Mutating a minibinder against a phosphoesterase

The target is a phosphoesterase from the Terrabacteria group: MKALIISDIHGSSYYLKKVLDNECYFDKLIILGDILYHGPRNDLPYGYNPKEVIKILNNLKTKIIAVKGNCEAYVDQMVLDFPICESSFVSMNNLDLFLTHGHLINEEHPISLPYKTIVLYGHTHIHKISEVNGNTYLNPGSVSLAKGDKINSYAILENNKITIYDLNKNVLMQYSQSIKYE

The starting binder has 69 residues: MSDETMDMILDFLLEMIAELRADPDNITQDQLDEFFHTYDIMIALAGPTTDAQRIRNIQIVKDFHKELQ

Here is the predicted structure of the unmutated complex.
Amino acid sequence: MKALIISDIHGSSYYLKKVLDNECYFDKLIILGDILYHGPRNDLPYGYNPKEVIKILNNLKTKIIAVKGNCEAYVDQMVLDFPICESSFVSMNNLDLFLTHGHLINEEHPISLPYKTIVLYGHTHIHKISEVNGNTYLNPGSVSLAKGDKINSYAILENNKITIYDLNKNVLMQYSQSIKYE
Amino acid sequence: MSDETMDMILDFLLEMIAELRADPDNITQDQLDEFFHTYDIMIALAGPTTDAQRIRNIQIVKDFHKELQ
Repeated sequence: MKALIISDIHGSSYYLKKVLDNECYFDKLIILGDILYHGPRNDLPYGYNPKEVIKILNNLKTKIIAVKGNCEAYVDQMVLDFPICESSFVSMNNLDLFLTHGHLINEEHPISLPYKTIVLYGHTHIHKISEVNGNTYLNPGSVSLAKGDKINSYAILENNKITIYDLNKNVLMQYSQSIKYE
Repeated sequence: MSDETMDMILDFLLEMIAELRADPDNITQDQLDEFFHTYDIMIALAGPTTDAQRIRNIQIVKDFHKELQ
């Protein structure tokens, strides 16, 4: 199974399209929150067009697993045709994934999780991979409003690997989990 | 975006306006943030329309938005 993992779109149709042009095939689209609205603390991203973001994502609704960010409000669920959950626990390719936005649960405020659970989070707009208490915390960064090194990014889960790419498809970071032998 | 979804958003905005007008001395920042967020999405989605009731509702919401500025 191949999953595209994105976060913190903040209504940029330009950057959403750029990621989807890079990654034309995937089985699942994981969205880690802050989809349509910029919030009071962010400037508008280049290509801010929530109407077009809604259209694009609703056309992909059967592939989407989404979690709620701090910028989601009731209206966002009214206009997006897929559920936006508080958090989600999913398994793909024998990897256990805990999906959260990261404004409450993150590498600085971890929760107890099963061993080798991978926490996918966003919120900071900074792509990062870290280890906390036997769990990997992986942030794909923001597709549109990167902070830190200012490099917009996304991730791909394929096989036992999660790879973070910039928007030119250069590898920025990679995580892999050992295959179990039985 | 369907006309039904636009009318649901407008009904929600009108309901928020009624709540804000009912107790203007106790308006919270959370209420204002939700109004402005919902308003901004409504504006982003608004297109041409000939429905007289929808036109009136959009204008009511815009006028209240000005009052809050």

Every structure and binding change here is a computational prediction, not an observation.

The site includes target helix residues P50, K51, I54, Y74, V75, D76, M78 and V79, and loop residues such as L36, Y37, Y48 and A73. The binder's first helix lays M8, I9 and F12 against target M78, V75 and Y74, while its second presents H37, T38, D40, I41 and L45. Each round mutates the best binder so far, the baseline.

Round 1. Is predicted binding worse or better with T5I/G47E?

Result: Better. Binder G47, in a loop, has no lasting contact, whereas glutamate forms a salt bridge with target K51. Binder position 5 only grazes target M78 and V79, before and after. The charge pair is the likelier explanation, though neither mutation is tested alone. Both are carried forward.

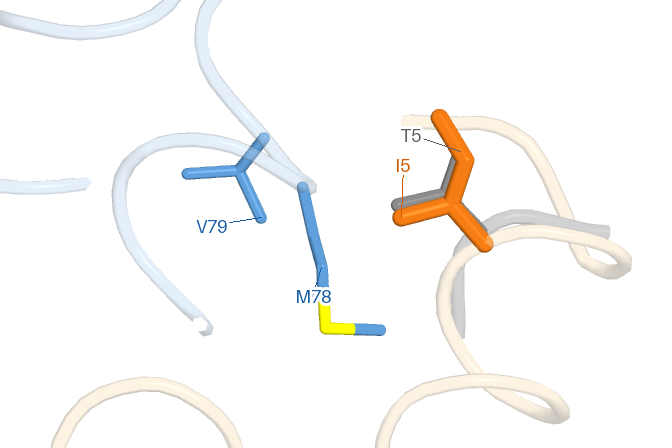
T5I beside target M78 and V79, with the old side chain gray, the new one orange and target residues blue. Only one of the repeated predictions is pictured each time, with dashes for its possible hydrogen bonds; the text follows the consensus of the predictions, so the two can differ.

Round 2. Is the M8R/F36Y/A44S variant worse at binding than the baseline?

Result: No, it is predicted to be better. The three positions keep their respective target partners: M78, Y37 (faintly) and P50. Nearby, binder D40 switches its hydrogen bond from target Y37 to Y48, and binder I41 picks up target L36. The benefit may therefore be indirect. All three mutations join the baseline.

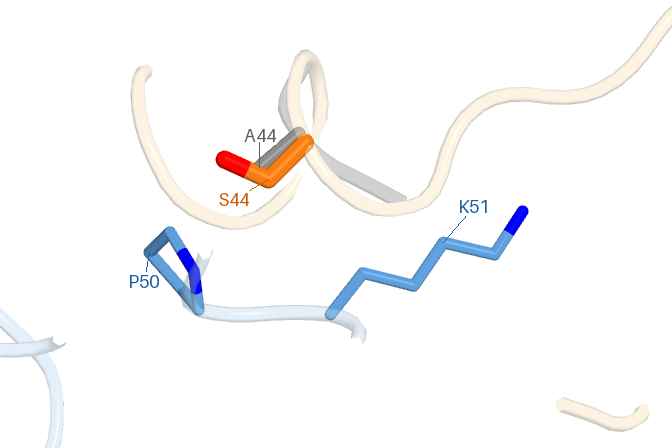
A44S with target P50 and K51.

Round 3. Does F12Y/D40E affect how the binder binds?

Result: It doesn't appear to, in the model. Tyrosine rests on target Y74 as phenylalanine does. The longer E40 lies against target Y37 and Y48 and moves its hydrogen bond to target H38. Binder H37 loses its bond to the target C71 backbone, and binder I41 leaves target P50. Gains and losses may cancel, and the baseline stays.

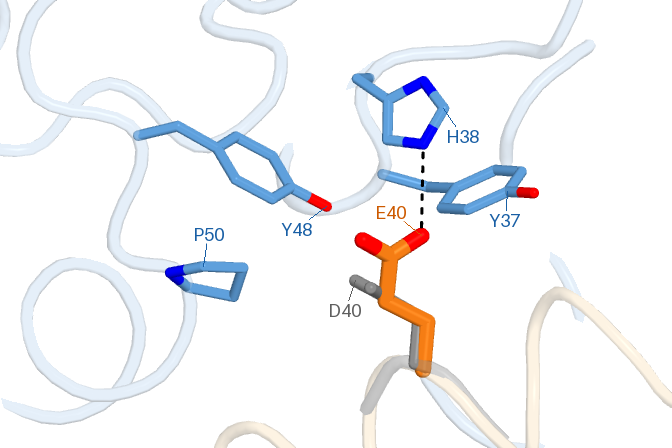
D40E among target Y37, H38, Y48 and P50.

Round 4. We need a binder at least as good as the baseline. Does I9K/Y36E/T38W clear that bar?

Result: No, predicted binding falls far short. The variant cannot be placed reliably, so its contacts are unknown. In the baseline, binder I9 and T38 both sit against target V75, and a charge and a bulky ring plausibly fit badly around that small hydrophobic side chain.

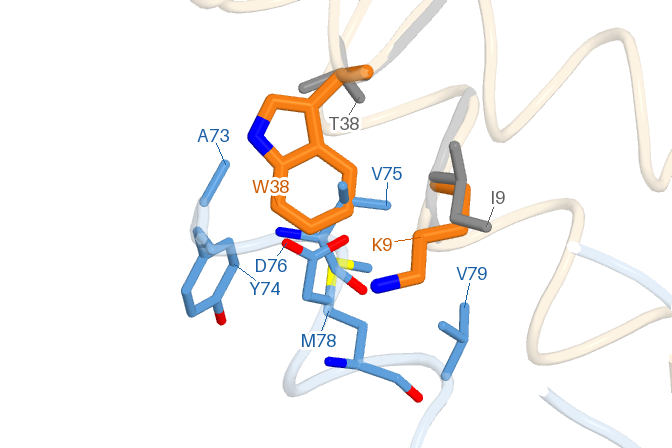
I9K and T38W, laid onto the earlier design's pose, near target Y74, V75 and M78.

Round 5. Our budget covers only variants that improve binding. Does H37F/S44Q qualify?

Result: It doesn't; computed binding drops sharply. Binder H37 hydrogen-bonds to target D76 and the C71 backbone. Phenylalanine still fits against target Y37 and A73, but its ring has no nitrogens to make those bonds. Binder Q44 keeps serine's contact with target P50, although binder I41 loses its own. The missing bonds are the likeliest cause.

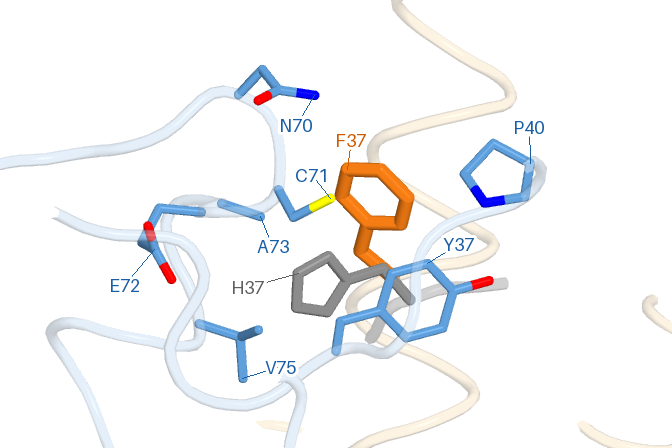
H37F near target Y37, C71, E72 and A73.

Round 6. Is the Y36F/D40R/L45R version a better binder than the baseline?

Result: No, it is predicted to be far poorer. No dependable bound structure emerges. Binder L45 normally nestles among target K51, I54 and V79, where arginine would bring positive charge beside a lysine and hydrophobic side chains. D40R also removes the carboxylate that bonds to target Y48. Either could be costly.

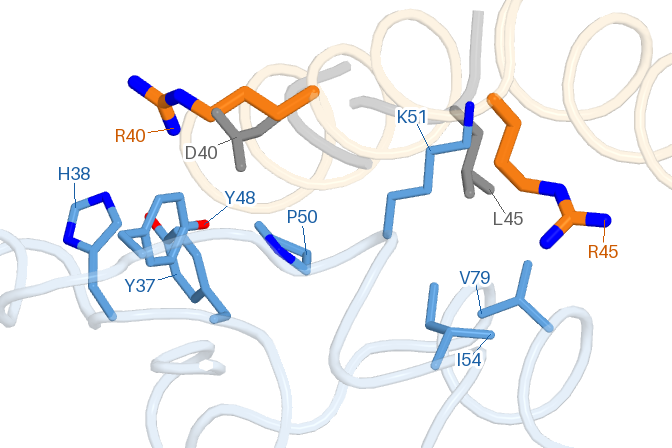
L45R and D40R with target Y37, Y48, K51, I54 and V79.

Round 7. Is modelled binding worse or better with R8I/F12L/E47D?

Result: Worse. Binder I8 still meets target M78, and D47 preserves the salt bridge to target K51. The visible loss is at binder position 12, where leucine only skims target Y74 and M78. A flat ring probably covers that tyrosine better than a branched chain can.

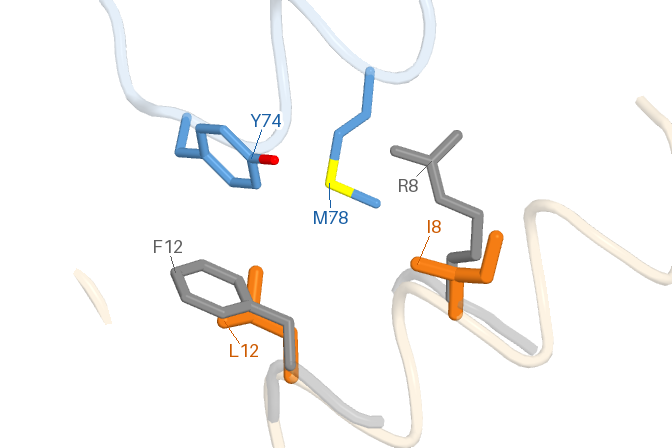
R8I and F12L beside target Y74 and M78.

Round 8. Is the F12Y/Y36I/E47Q variant worse at binding than the baseline?

Result: No, it is predicted to be equivalent. Binder Y12 keeps a ring on target Y74, and binder position 36 remains marginal. Neutral Q47 gives up the salt bridge to target K51 with no net penalty, which cautions us against crediting round 1 wholly to that bridge. The baseline is unchanged.

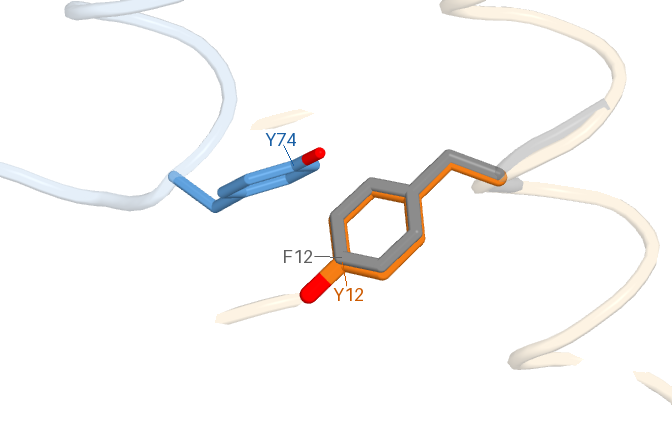
F12Y next to target Y74.

Round 9. Does F12L/I41L affect binding?

Result: It seems to: predicted binding weakens. Leucine at binder position 12 again loses most of the contact with target Y74. On the second helix, I41 touches target L36, P50 and V75, while the differently branched L41 touches V75 and V79. Binder M1 also leaves target V79. Both mutations stay hydrophobic, so shape seems to matter.

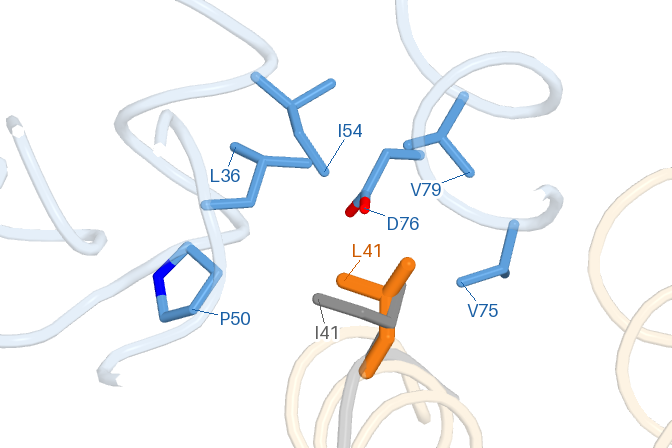
I41L among target L36, P50, V75 and V79.

Round 10. Suppose we must at least match the baseline. Does S44F/L45W manage that?

Result: No, the prediction falls far short. Binder F44 reaches target Y48 as well as P50, and W45 keeps target I54 and V79 but loses K51. Elsewhere, binder M1 and R8 come off target V79 and M78, and D40 loses its bond to target Y48. The large rings may prop the surfaces apart.

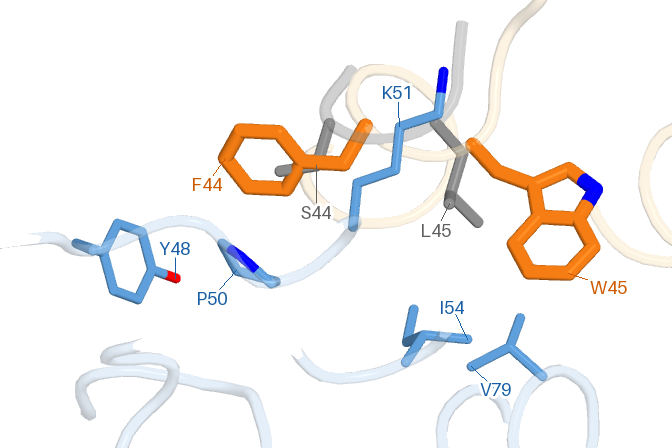
L45W and S44F with target Y48, P50, I54 and V79.

Round 11. If we can pay only for improvements, does R8W/D33N qualify?

Result: It doesn't; expected binding goes down. Tryptophan lies on target M78, as arginine does. Binder D33, on the second helix, has a salt bridge with target R41, whereas neutral asparagine merely brushes target P40. Losing the charge pair is a reasonable explanation, though the tryptophan may contribute.

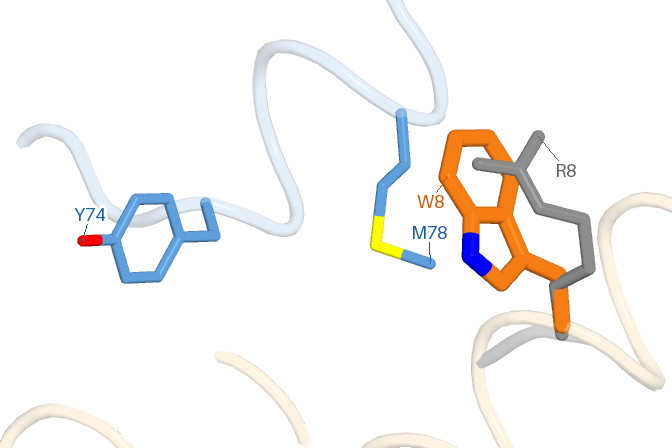
R8W near target Y74 and M78.

Round 12. A supervisor asks us to check D40Y/S44P/E47K. Is it a better binder than the baseline?

Result: No, it is poorer in the model. Binder Y40 stays on target Y37 but loses the bond to Y48. Proline, which tends to disturb helices, gives up target P50, and binder K47 cannot pair with the like-charged target K51. Binder H37 also loses its bond to target C71. New contacts from binder I9 and I41 to target M78 and V79 apparently do not compensate.

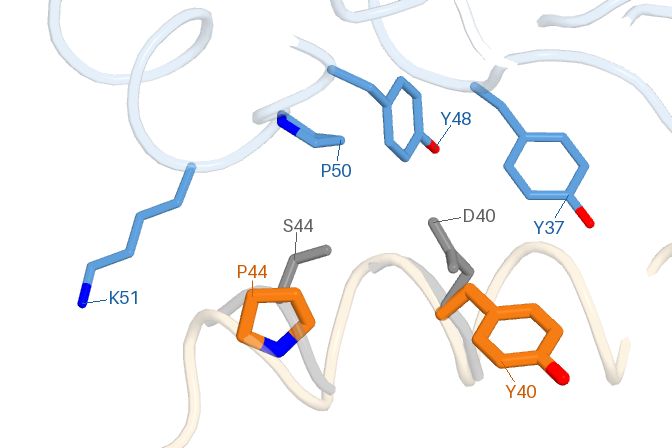
D40Y and S44P with target Y37, Y48, P50 and K51.

Round 13. Is predicted binding worse or better with H37Y/L45W?

Result: Much worse. The binder's new tyrosine touches a broad patch and still bonds to target D76, but not to the C71 backbone. Binder W45 loses target V79, D40 loses target Y37 and Y48, and I41 loses target L36. As in round 10, larger side chains seem to unseat their neighbors.

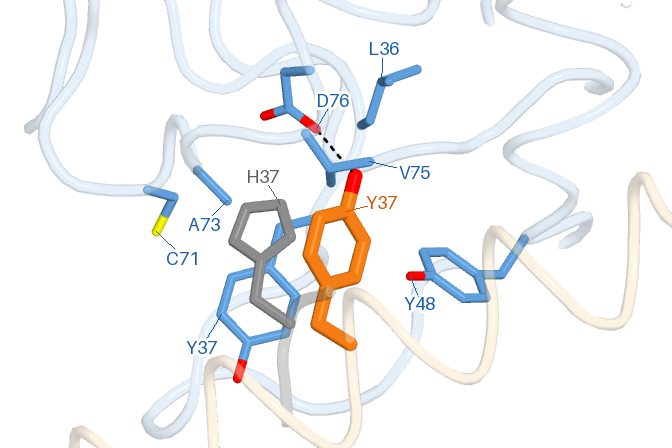
Binder H37Y among target L36, Y37, C71 and D76.

Round 14. Is the H37N/I41F variant worse at binding than the baseline?

Result: Yes, it is predicted to be far worse. Its placement is too uncertain to read contacts from. Asparagine may be too short to link target C71 and D76 as histidine does, and phenylalanine may crowd the space between target L36, P50 and V75.

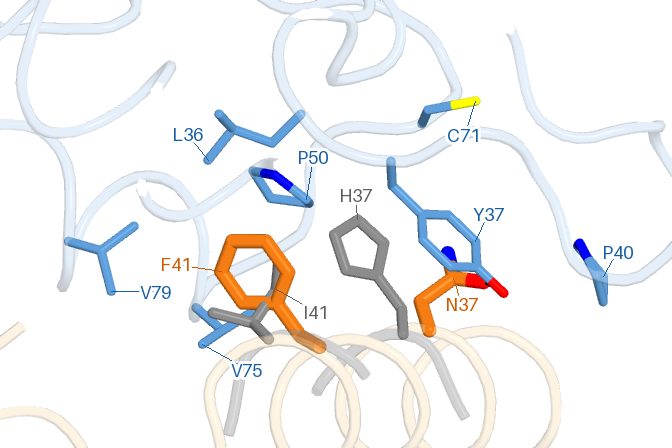
H37N and I41F with target L36, Y37, P50, C71 and V75.

Round 15. Does M6Y/F12H/A52P affect binding?

Result: It seems to: predicted binding improves. Histidine keeps a flat ring against target Y74, now a smaller and more polar one. Binder positions 6 and 52, on the first and third helices, make no lasting target contact before or after, and binder I41 loses target P50. The contacts do not explain the gain. All three mutations enter the baseline.

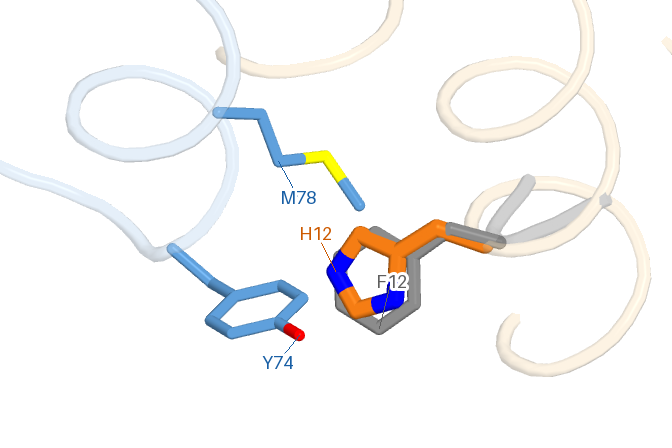
F12H beside target Y74 and M78.

Round 16. We need something at least as good as this new baseline. Does R8H/I41E clear the bar?

Result: No, computed binding falls far short. The model finds no trustworthy arrangement. Binder R8 by now only grazes target M78, but I41 sits on target L36 and V75. Burying a carboxylate against those hydrophobic residues is probably the larger problem.

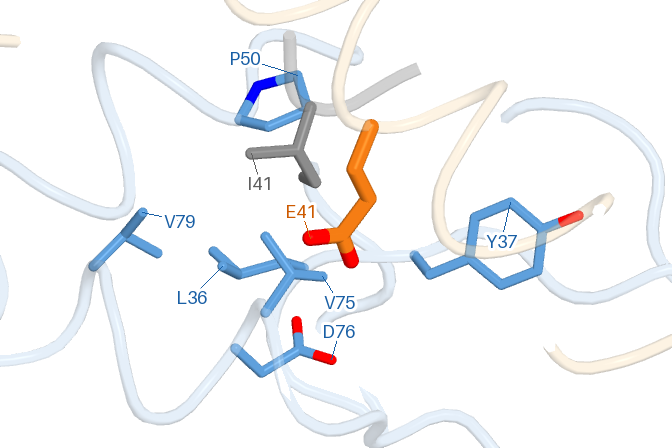
I41E among target L36, P50, V75 and D76.

Round 17. With a budget only for stronger binders, does R8K/H12N/D40S qualify?

Result: It doesn't; predicted binding goes down. Binder K8 remains peripheral, and S40 keeps both the contact with target Y37 and the bond to Y48. Binder N12, however, scarcely reaches target Y74. That echoes the leucine variants and again suggests that the ring matters.

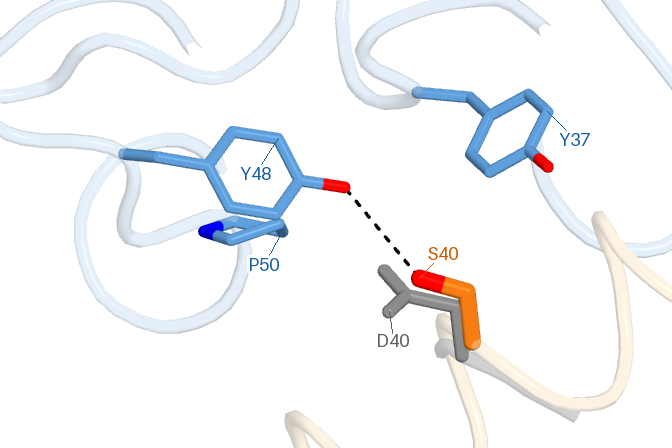
D40S with target Y37, Y48 and P50.

Round 18. Is the D33Y/E34K/A46L version a better binder than the baseline?

Result: No, it is predicted to be far poorer. Binder D33 here only brushes target P40 and R41, while tyrosine settles on target Y37 and P40 and bonds to the C71 backbone. Binder positions 34 and 46 lose only faint contacts, so the contacts leave the drop unexplained. Removing two acids and adding a lysine may be unfavorable near target R41.

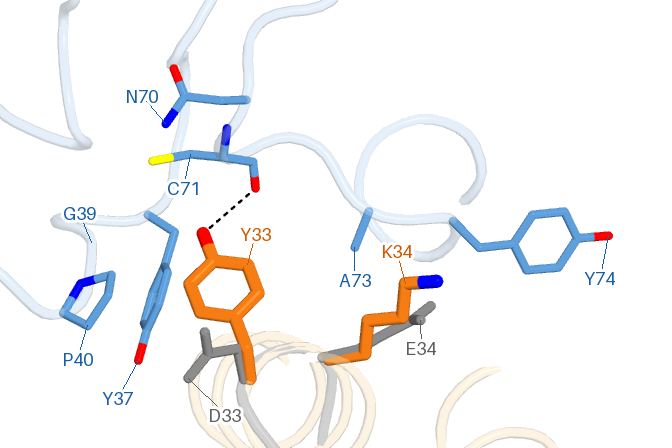
D33Y and E34K near target Y37, P40, C71 and Y74.

The best design is the one from round 15, which carries T5I/M6Y/M8R/F12H/F36Y/A44S/G47E/A52P. It is predicted to bind far better than the start, with a confidently modelled interface.

Its sequence is: MSDEIYDRILDHLLEMIAELRADPDNITQDQLDEFYHTYDIMISLAEPTTDPQRIRNIQIVKDFHKELQ

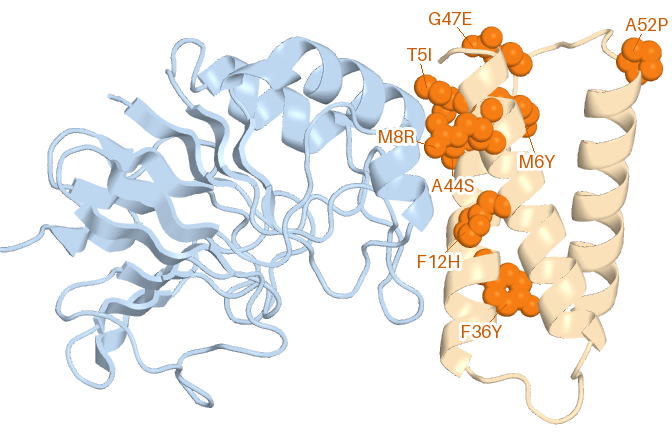
The whole final complex, with the target pale blue, the binder pale orange and side chains that differ from the start as orange spheres.

So what does this target want? Mutations always come in groups here, so preferences at single positions are inferences. The predictions favor keeping the core of the binder's second helix: H37 bonding to target D76 and the C71 backbone, I41 on target L36 and V75, and L45 against target K51 and I54. Every variant that replaces one of these three fares worse. Beside them, the predictions favor an acid at binder position 40, by target Y37 and Y48, and a small residue at 44, on target P50.

On the binder's first helix, they favor a flat ring at position 12 against target Y74, whether histidine, phenylalanine or tyrosine. Binder I9 joins T38 from the second helix in covering target V75. Binder E47 pairs with target K51, although a variant with glutamine there holds level, and binder position 36 tolerates some variety.

The predictions argue against charges at binder positions 9, 41 and 45, large rings at 38, 41, 44 and 45, and giving up the acids at 33 and 34. They favor a close fit over bulk, since a bigger side chain can gain contacts of its own while its neighbors lose theirs.